# Nanobody substitutions against a putative Se/S carrier protein

The target is the putative Se/S carrier protein-like domain-containing protein from Eubacteriales.

Target sequence: MEKVFYVLFNNHENGLKLNSKLKENGLQSMISPTPRSLSKCCGISLIVEENELDEVRRVVEENDIEIITIESIERDINPNRDRYC

Starting nanobody, numbered sequentially along the chain: QVQLVESGGGLVQAGGSLRLSCAASGFLGNILEIAWFRRAPGKEREFVAAIRASTDRTYYADSVKGRFTISRDHAKNTVSLQMNSLRPEDTAVYYCAASESFRPRNTDESDYKYWGQGTRVTVSA

In silico complex, binder last:
């Protein structure tokens, strides 16, 4: 059982900007619909790697990118269980 | 859960100095900013200074620039506020606060989720 870490945003522009900056820094990120358990409304988020969280936070702060928070959910290894909103 | 405890408040004469300390405990991994706010008698709570948790970059309210310094000891998980050249108008209860959100130069207290109980600073003329 693994935790999946999501960066949450007020708007998708900040999500796209952070995704670009993470890739420029050689960090893993994937644009994903925000799971309903982490948000009451539909939106996008970024999936990031747990072992890279310190670097993700640094990139956020260095590039003045607004985020709501970084949240995690536990998932089994079956990716079909997390439904899009 | 994050817990914040302020210390170091007291009575000081104008022109004097005090150093406030904020001890943080609990799950600190999601904290992106740590800040000091203050509430003077009869006034609303106002921003004083902040430090970014990952980069240690700092920013200050205009009223305290050049007199106050925020700093962090990563080994002890403490944040300090060195207050120099104190004035009677600095008299207030000082609060340590922490945020899981990030906004550039955010002085809005509503974005800060965790709060200490405050430490009182009195500056006499």
């Amino acid at each position: 059982m693994e935790k999946v870490f999501y960066v949450l945003f007020n708007n998708h522009e900040n999500g796209l900007k952070l995704n670009s900056k993470l890739k420029e820094n050689g960090l893993q990120s994937m644009i994903s619909p925000t799971p309903r358990s982490l948000s009451k409304c539909c939106g996008i988020s970024l999936i990031v790697e747990e072992n890279e969280l310190d670097e993700v936070r640094r990139v956020v702060e260095e590039n003045d990118i607004e985020i709501i928070t970084i949240e995690s959910i536990e998932r089994d290894i079956n990716p079909n269980r997390d439904r899009y909103c | 859960q994050v817990q914040l405890v302020e210390s170091g408040g007291g009575l000081v004469q104008a022109g004097g100095s005090l150093r406030l300390s904020c001890a943080a405990s609990g799950f600190l991994g999601n904290i992106l900013e740590i800040a000091w706010f203050r509430r003077a008698p009869g006034k609303e709570r106002e921003f004083v200074a902040a430090i970014r948790a990952s980069t240690d970059r700092t920013y200050y309210a205009d009223s305290v620039k050049g007199r106050f310094t925020i700093s962090r000891d990563h080994a002890k998980n403490t944040v300090s506020l060195q207050m120099n050249s104190l004035r009677p108008e600095d008299t207030a209860v000082y609060y340590c606060a922490a945020s899981e959100s990030f906004r550039p130069r955010n002085t809005d207290e509503s974005d800060y989720k965790y709060w200490g109980q405050g430490t009182r600073v009195t500056v006499s003329a």

All structures and outcomes here are model predictions, and none comes from an experiment.

## 1. G29F

In the starting design, our first template, G29 of CDR1 makes a backbone hydrogen bond to target R57. With phenylalanine there, predicted affinity decreases, so the template stays. The mutant cannot be placed reliably on the target, but the loop may need glycine's small size or flexibility.

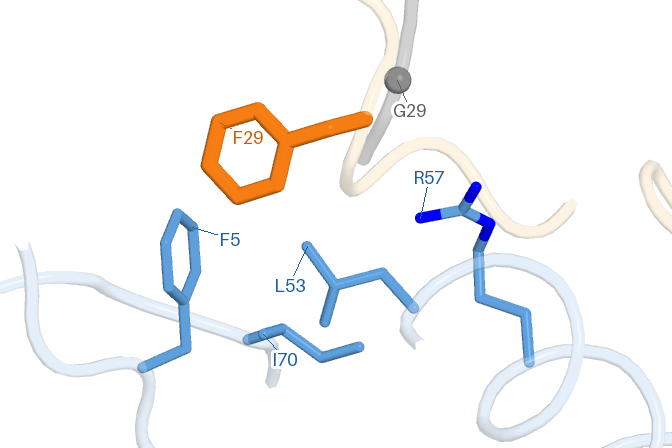
G29F near target F5, L53, R57 and I70, with the old residue gray, the new one orange and the target blue. The close-ups each come from a single predicted structure, whose polar contacts are dashed; the discussion ignores those that don't recur across predictions.

## 2. R57Y

The binder has its own R57, in CDR2, which only grazes target D64. The tyrosine mutant ranks far lower and is dropped. Its contacts are uncertain, though a positive charge beside the acidic D64 may matter more than such a light touch suggests.

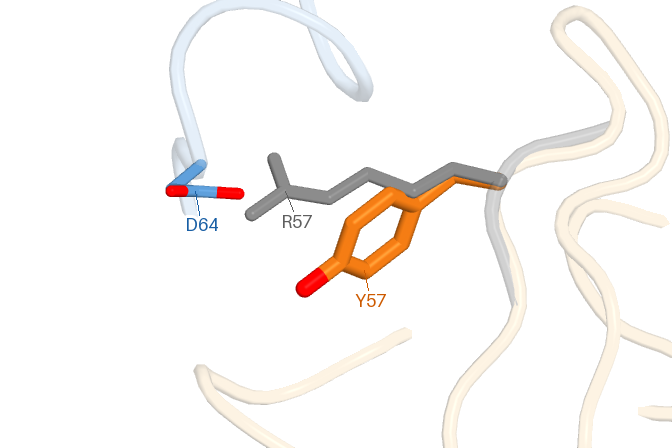
Binder R57Y beside target D64, overlaid on the template's pose.

## 3. G29S + T55S + S101V + F102Y

Binder G29, T55 and S101 hydrogen-bond to target R57, E61 and the I68 backbone, respectively. F102 in CDR3 rests against target V60, E61, D64 and I65 and pairs backbones with I67. Predicted affinity is much lower, and the template stands. With four substitutions and no dependable structure, none can be singled out.

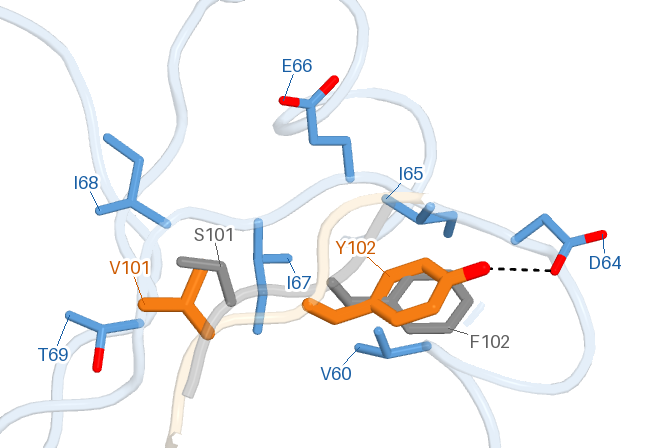
F102Y and S101V with target V60 and D64 through T69.

## 4. G29P + L32D + R52F + S54E

Near G29, binder L32 lies against target R57, E61 and I67. In CDR2, R52 forms a salt bridge with target D64, and both R52 and S54 hydrogen-bond to target E61. This mutant is a far poorer predicted binder and is discarded. Its placement is unresolved, but two new carboxylates near E61 could be repelled.

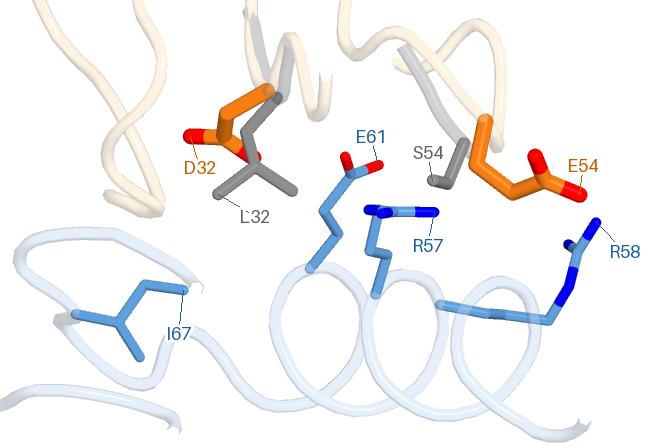
S54E and L32D on the template's pose, with target R57, R58, E61 and I67.

## 5. T55W

T55 in CDR2 holds target E61 through both backbone and side-chain hydrogen bonds. Predicted affinity decreases sharply with tryptophan, so threonine stays. No trustworthy complex emerges; plausibly the bulky indole cannot reproduce the close bonding of a small hydroxyl group.

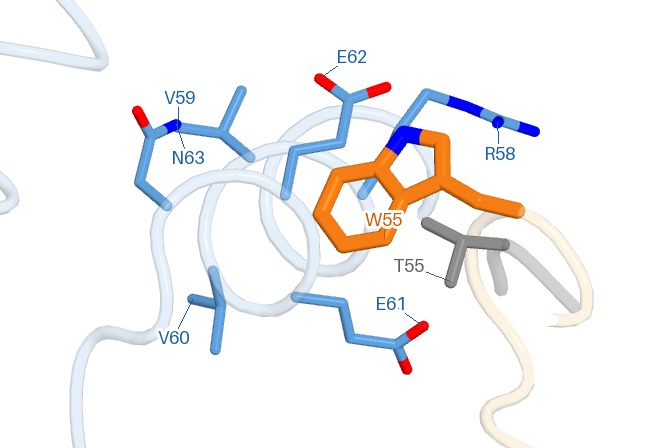
T55W on the template's pose, with target R58 through N63.

## 6. G29P + L32F + R52S + F102S

These substitutions span all three binder loops, where G29 bonds to target R57 and L32, R52 and F102 all touch target E61. The mutant ranks lower and is set aside. Losing the large side chains at 52 and 102 may contribute, but there are no reliable contacts to confirm it.

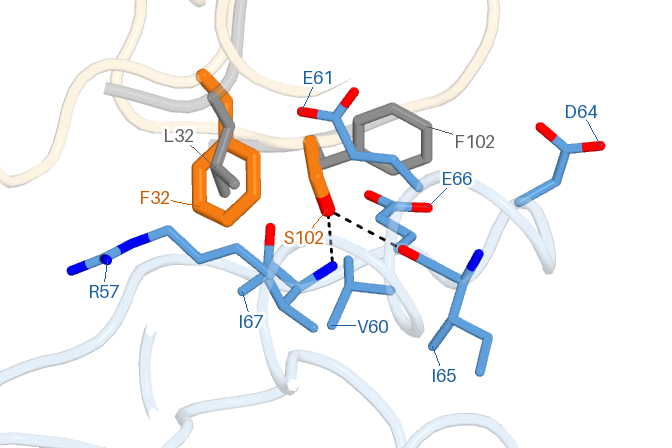
F102S and L32F with target R57, V60, E61 and D64 through I67.

## 7. P104N

P104 in CDR3 sits against target loop residues D64 and E66. Asparagine gives a much poorer predicted binder, and proline is retained. The new arrangement is uncertain. Proline restricts its own backbone, so it may hold CDR3 in shape as well as supplying a contact surface.

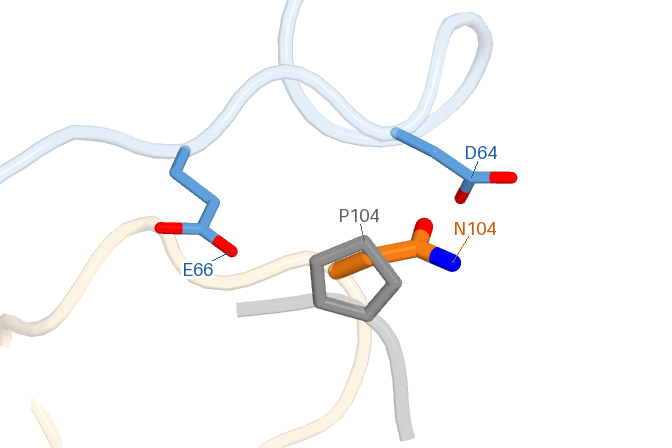
P104N on the template's pose, with target D64 and E66.

## 8. T55R

Arginine replaces binder T55, offering a positive charge where threonine hydrogen-bonds to target E61. Predicted affinity is far lower, leaving the template unchanged. Although the model settles on no clear complex, this result and T55W together suggest that a long side chain fits poorly here, even with a complementary charge.

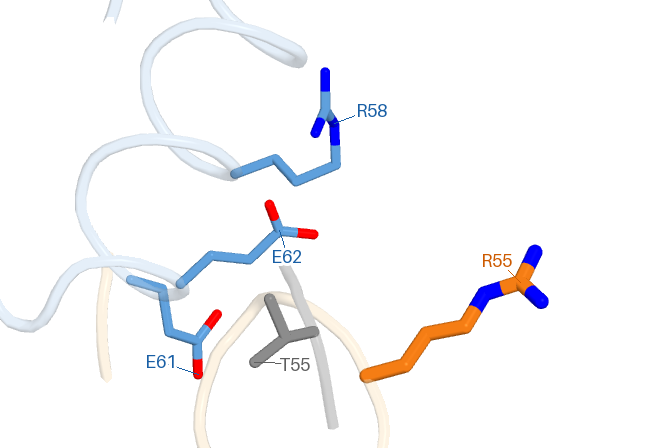
T55R with target R58, E61 and E62.

## 9. L32R

L32 in CDR1 nestles against target R57, E61 and I67. The arginine mutant ranks much lower and is not kept. Its geometry is unclear, but a charged group probably suits the nonpolar I67 poorly and may be repelled by target R57.

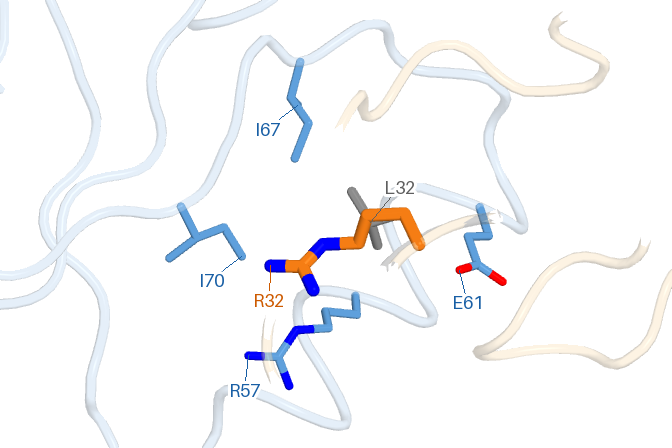
L32R on the template's pose, with target R57, E61, I67 and I70.

## 10. F102E

Binder F102 covers target V60, E61, D64 and I65. With glutamate, predicted affinity decreases steeply, so the ring remains. No new contacts can be trusted, but the likely cost is lost aromatic packing, compounded by a negative charge beside two acidic residues.

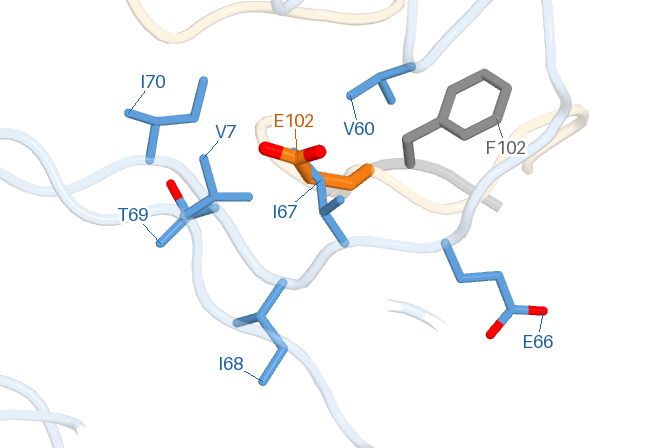
F102E on the template's pose, with target V7, V60 and E66 through I70.

## 11. G29P + S54A + S101R + F102S

Binder G29 and S54 hydrogen-bond to the target helix, S101 bonds to the backbone of target I68, and F102 packs around target V60. Predicted affinity is lower, and the template holds. Removing two hydroxyls and a ring could be responsible, though the complex is too uncertain to say.

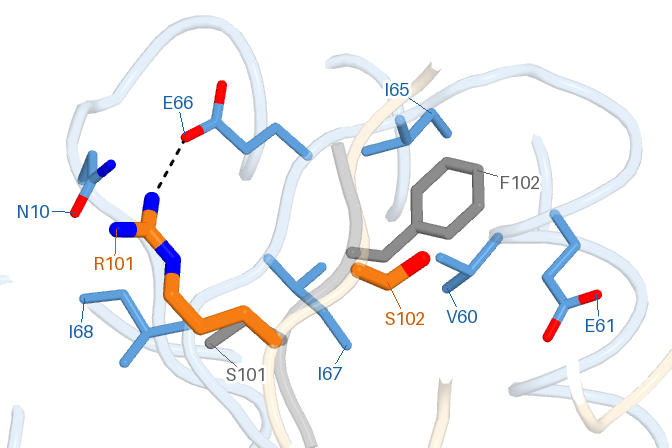
F102S and S101R with target N10, V60, E61 and I65 through I68.

## 12. R52Y

Binder R52 touches target E61, hydrogen-bonds to its backbone and forms a salt bridge with D64. Predicted affinity increases with tyrosine, and this mutant becomes the template.

Y52 still leans on E61, while binder R57 takes over both the bond to the E61 backbone and the D64 salt bridge. The gain may come from dividing the work: a ring packs while a neighboring arginine supplies the polar contacts.

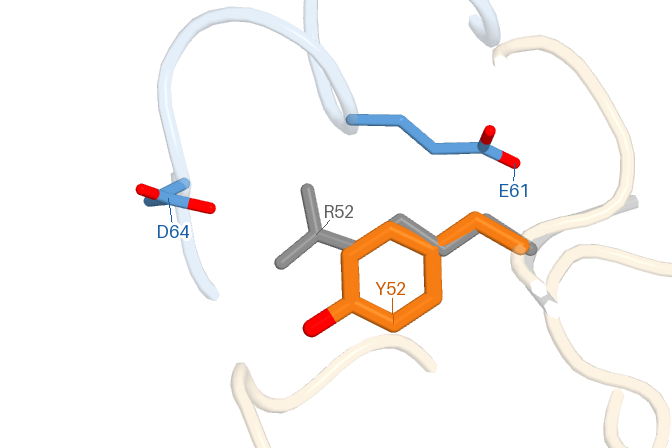
R52Y with target E61 and D64.

## 13. A53S

A53 in CDR2 makes only glancing contact with target E61. Serine ranks lower, so the template keeps alanine. S53 likewise just brushes E61, and the contacts offer no clear explanation; perhaps the hydroxyl loses access to water without gaining a partner.

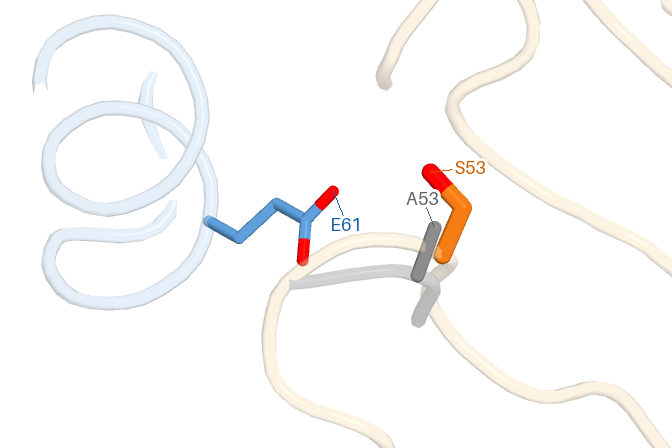
A53S beside target E61.

## 14. F102S

Serine now replaces binder F102 alone, removing the ring that meets target V60, E61, D64 and I65. The result is a far poorer predicted binder, which is dropped. It has no convincing placement. Since neutral serine and charged glutamate both fare badly, the ring itself probably matters.

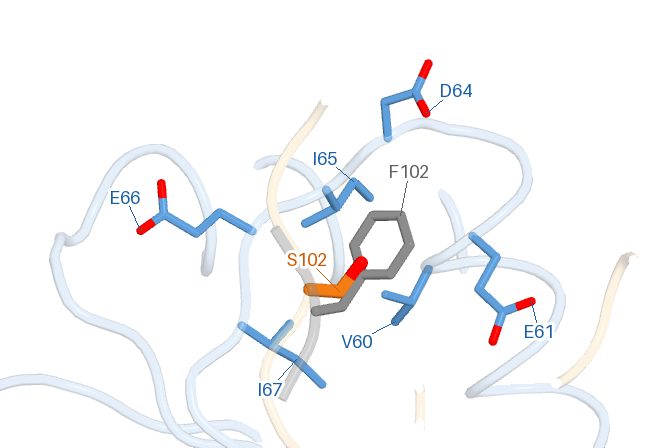
F102S with target V60, E61 and D64 through I67.

## 15. N30S + A53S + E100S + F102Y

In the template, N30 hydrogen-bonds to target R57, A53 skims target E61, E100 lightly touches target I68 and T69, and F102 occupies its patch around target V60. Predicted affinity is higher, and all four substitutions enter the template.

S30 now contacts target I70, S53 hydrogen-bonds to target R57 and E61, and S100 rests on target T69. Y102 preserves the phenylalanine's contacts and adds a hydrogen bond to target D64. Elsewhere, binder F27 reaches target F5 and L53, and the binder's I31 backbone bonds to target R57. Binder L32 loses contact with I67, and S54 loses a hydrogen bond to E61.

No single substitution can take the credit. A53S ranks lower alone and F102Y also appears in mutant 3, so their effects may depend on the surrounding residues.

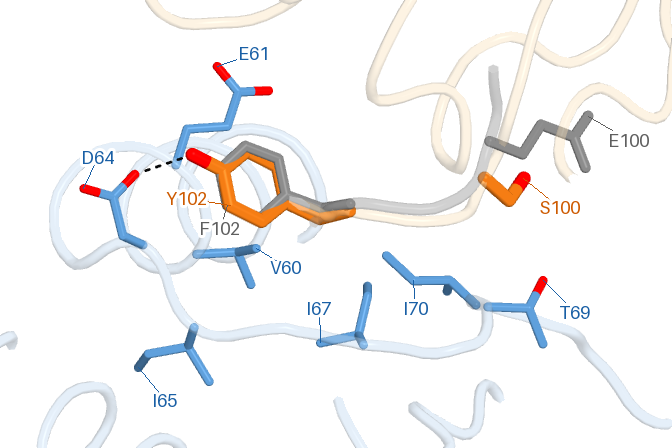
F102Y and E100S with target V60, E61, D64, I65, I67, T69 and I70.

## 16. S101D

S101 in CDR3 hydrogen-bonds to the backbone of target I68. Predicted affinity decreases greatly with aspartate, and serine stays. The mutant's contacts are unresolved. A small hydrogen-bond donor may fit best against this strand, a reading compatible with the lower-ranking combinations containing valine or arginine here.

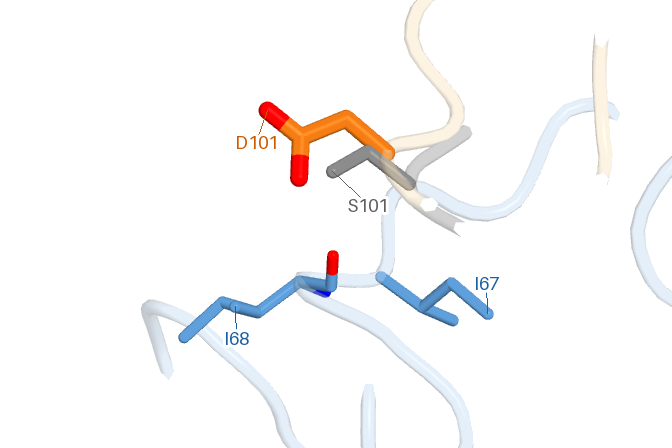
S101D with target I67 and I68.

## 17. S100Q

Binder S100 lies against target T69. Glutamine makes a better predicted binder and is carried forward. Q100 keeps that contact and hydrogen-bonds to target T69, E71 and the I70 backbone. Binder S30 also gains a bond to the I70 backbone, and L32 regains target I67.

Glutamine probably reaches partners that serine cannot, without the negative charge that the starting E100 places near target E71.

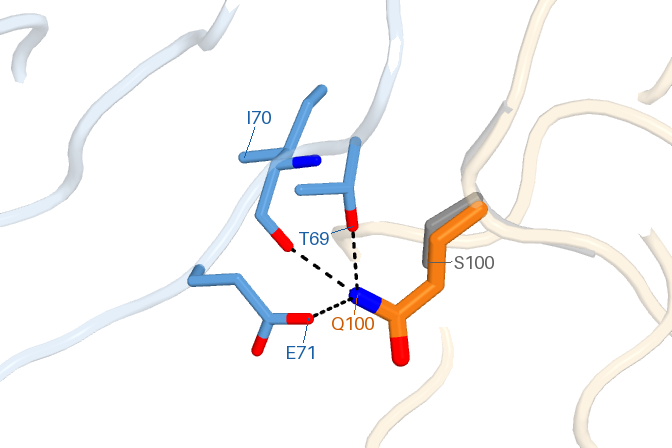
S100Q with target T69, I70 and E71.

## 18. S30N

S30 in CDR1 touches target I70 and hydrogen-bonds to its backbone. Restoring asparagine leaves predicted affinity essentially unchanged, and the template keeps serine. N30 makes the same contacts, suggesting that either small polar residue serves.

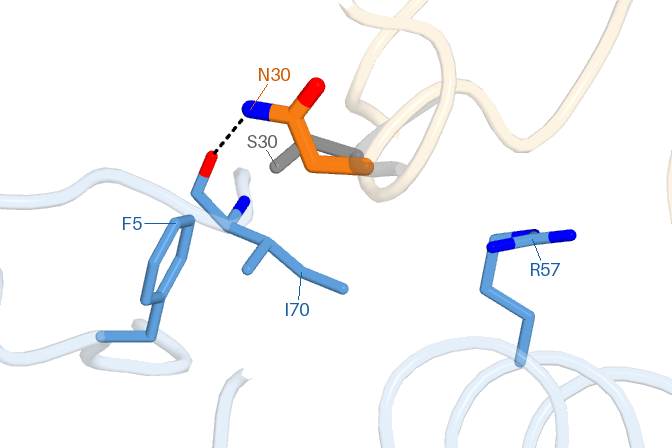
S30N with target F5, R57 and I70.

## 19. S30Y + S53D + R57T + R103P

Binder S30 bonds to target I70, and S53 to target R57 and E61. Binder R57 engages target E61 and D64, while R103 leans on target E66. This mutant ranks far lower and is discarded. Without a credible structure the cause is open, though an acid beside E61 and removal of the D64 salt bridge are both candidates.

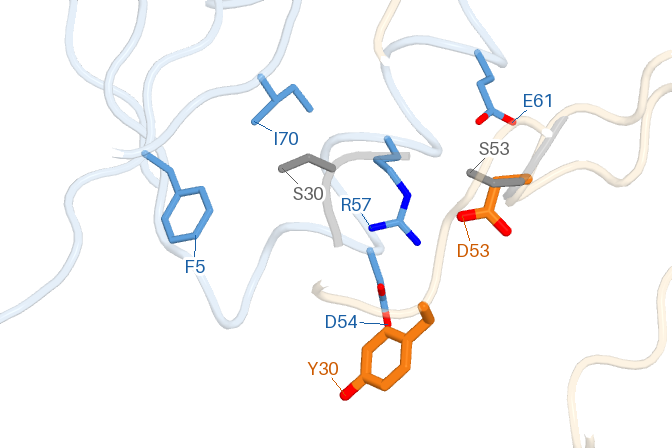
S30Y and S53D on the template's pose, with target F5, D54, R57, E61 and I70.

## The best design and what the target favors

Mutant 17 is the best overall. It differs from the start by N30S + R52Y + A53S + E100Q + F102Y and has much higher predicted affinity, although its interface is modelled with only moderate confidence.

Final sequence: QVQLVESGGGLVQAGGSLRLSCAASGFLGSILEIAWFRRAPGKEREFVAAIYSSTDRTYYADSVKGRFTISRDHAKNTVSLQMNSLRPEDTAVYYCAASQSYRPRNTDESDYKYWGQGTRVTVSA

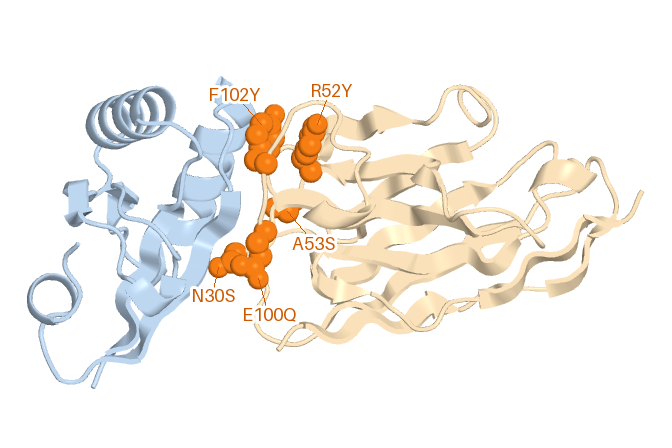
The final complex, with the target pale blue, the binder pale orange and side chains that differ from the start as orange spheres.

The predictions favor a binder that spans the target's helix at R57 and E61, its loop around D64 and its strand from I68 to E71. In CDR3, that means an aromatic ring at 102, serine at 101, proline at 104 and a long, neutral hydrogen-bonding residue such as glutamine at 100. In CDR2, they favor tyrosine at 52 together with arginine at 57, which pairs with target D64, and small residues at 53 to 55 around target E61. Serine at 53 appears in a better design only alongside other substitutions. CDR1 does best with glycine at 29, serine or asparagine at 30 and leucine at 32.

The predictions argue against bulk at binder positions 29 and 55, arginine at 32, acids at 101 or 102, and loss of the ring at 102, the proline at 104 or the arginine at 57.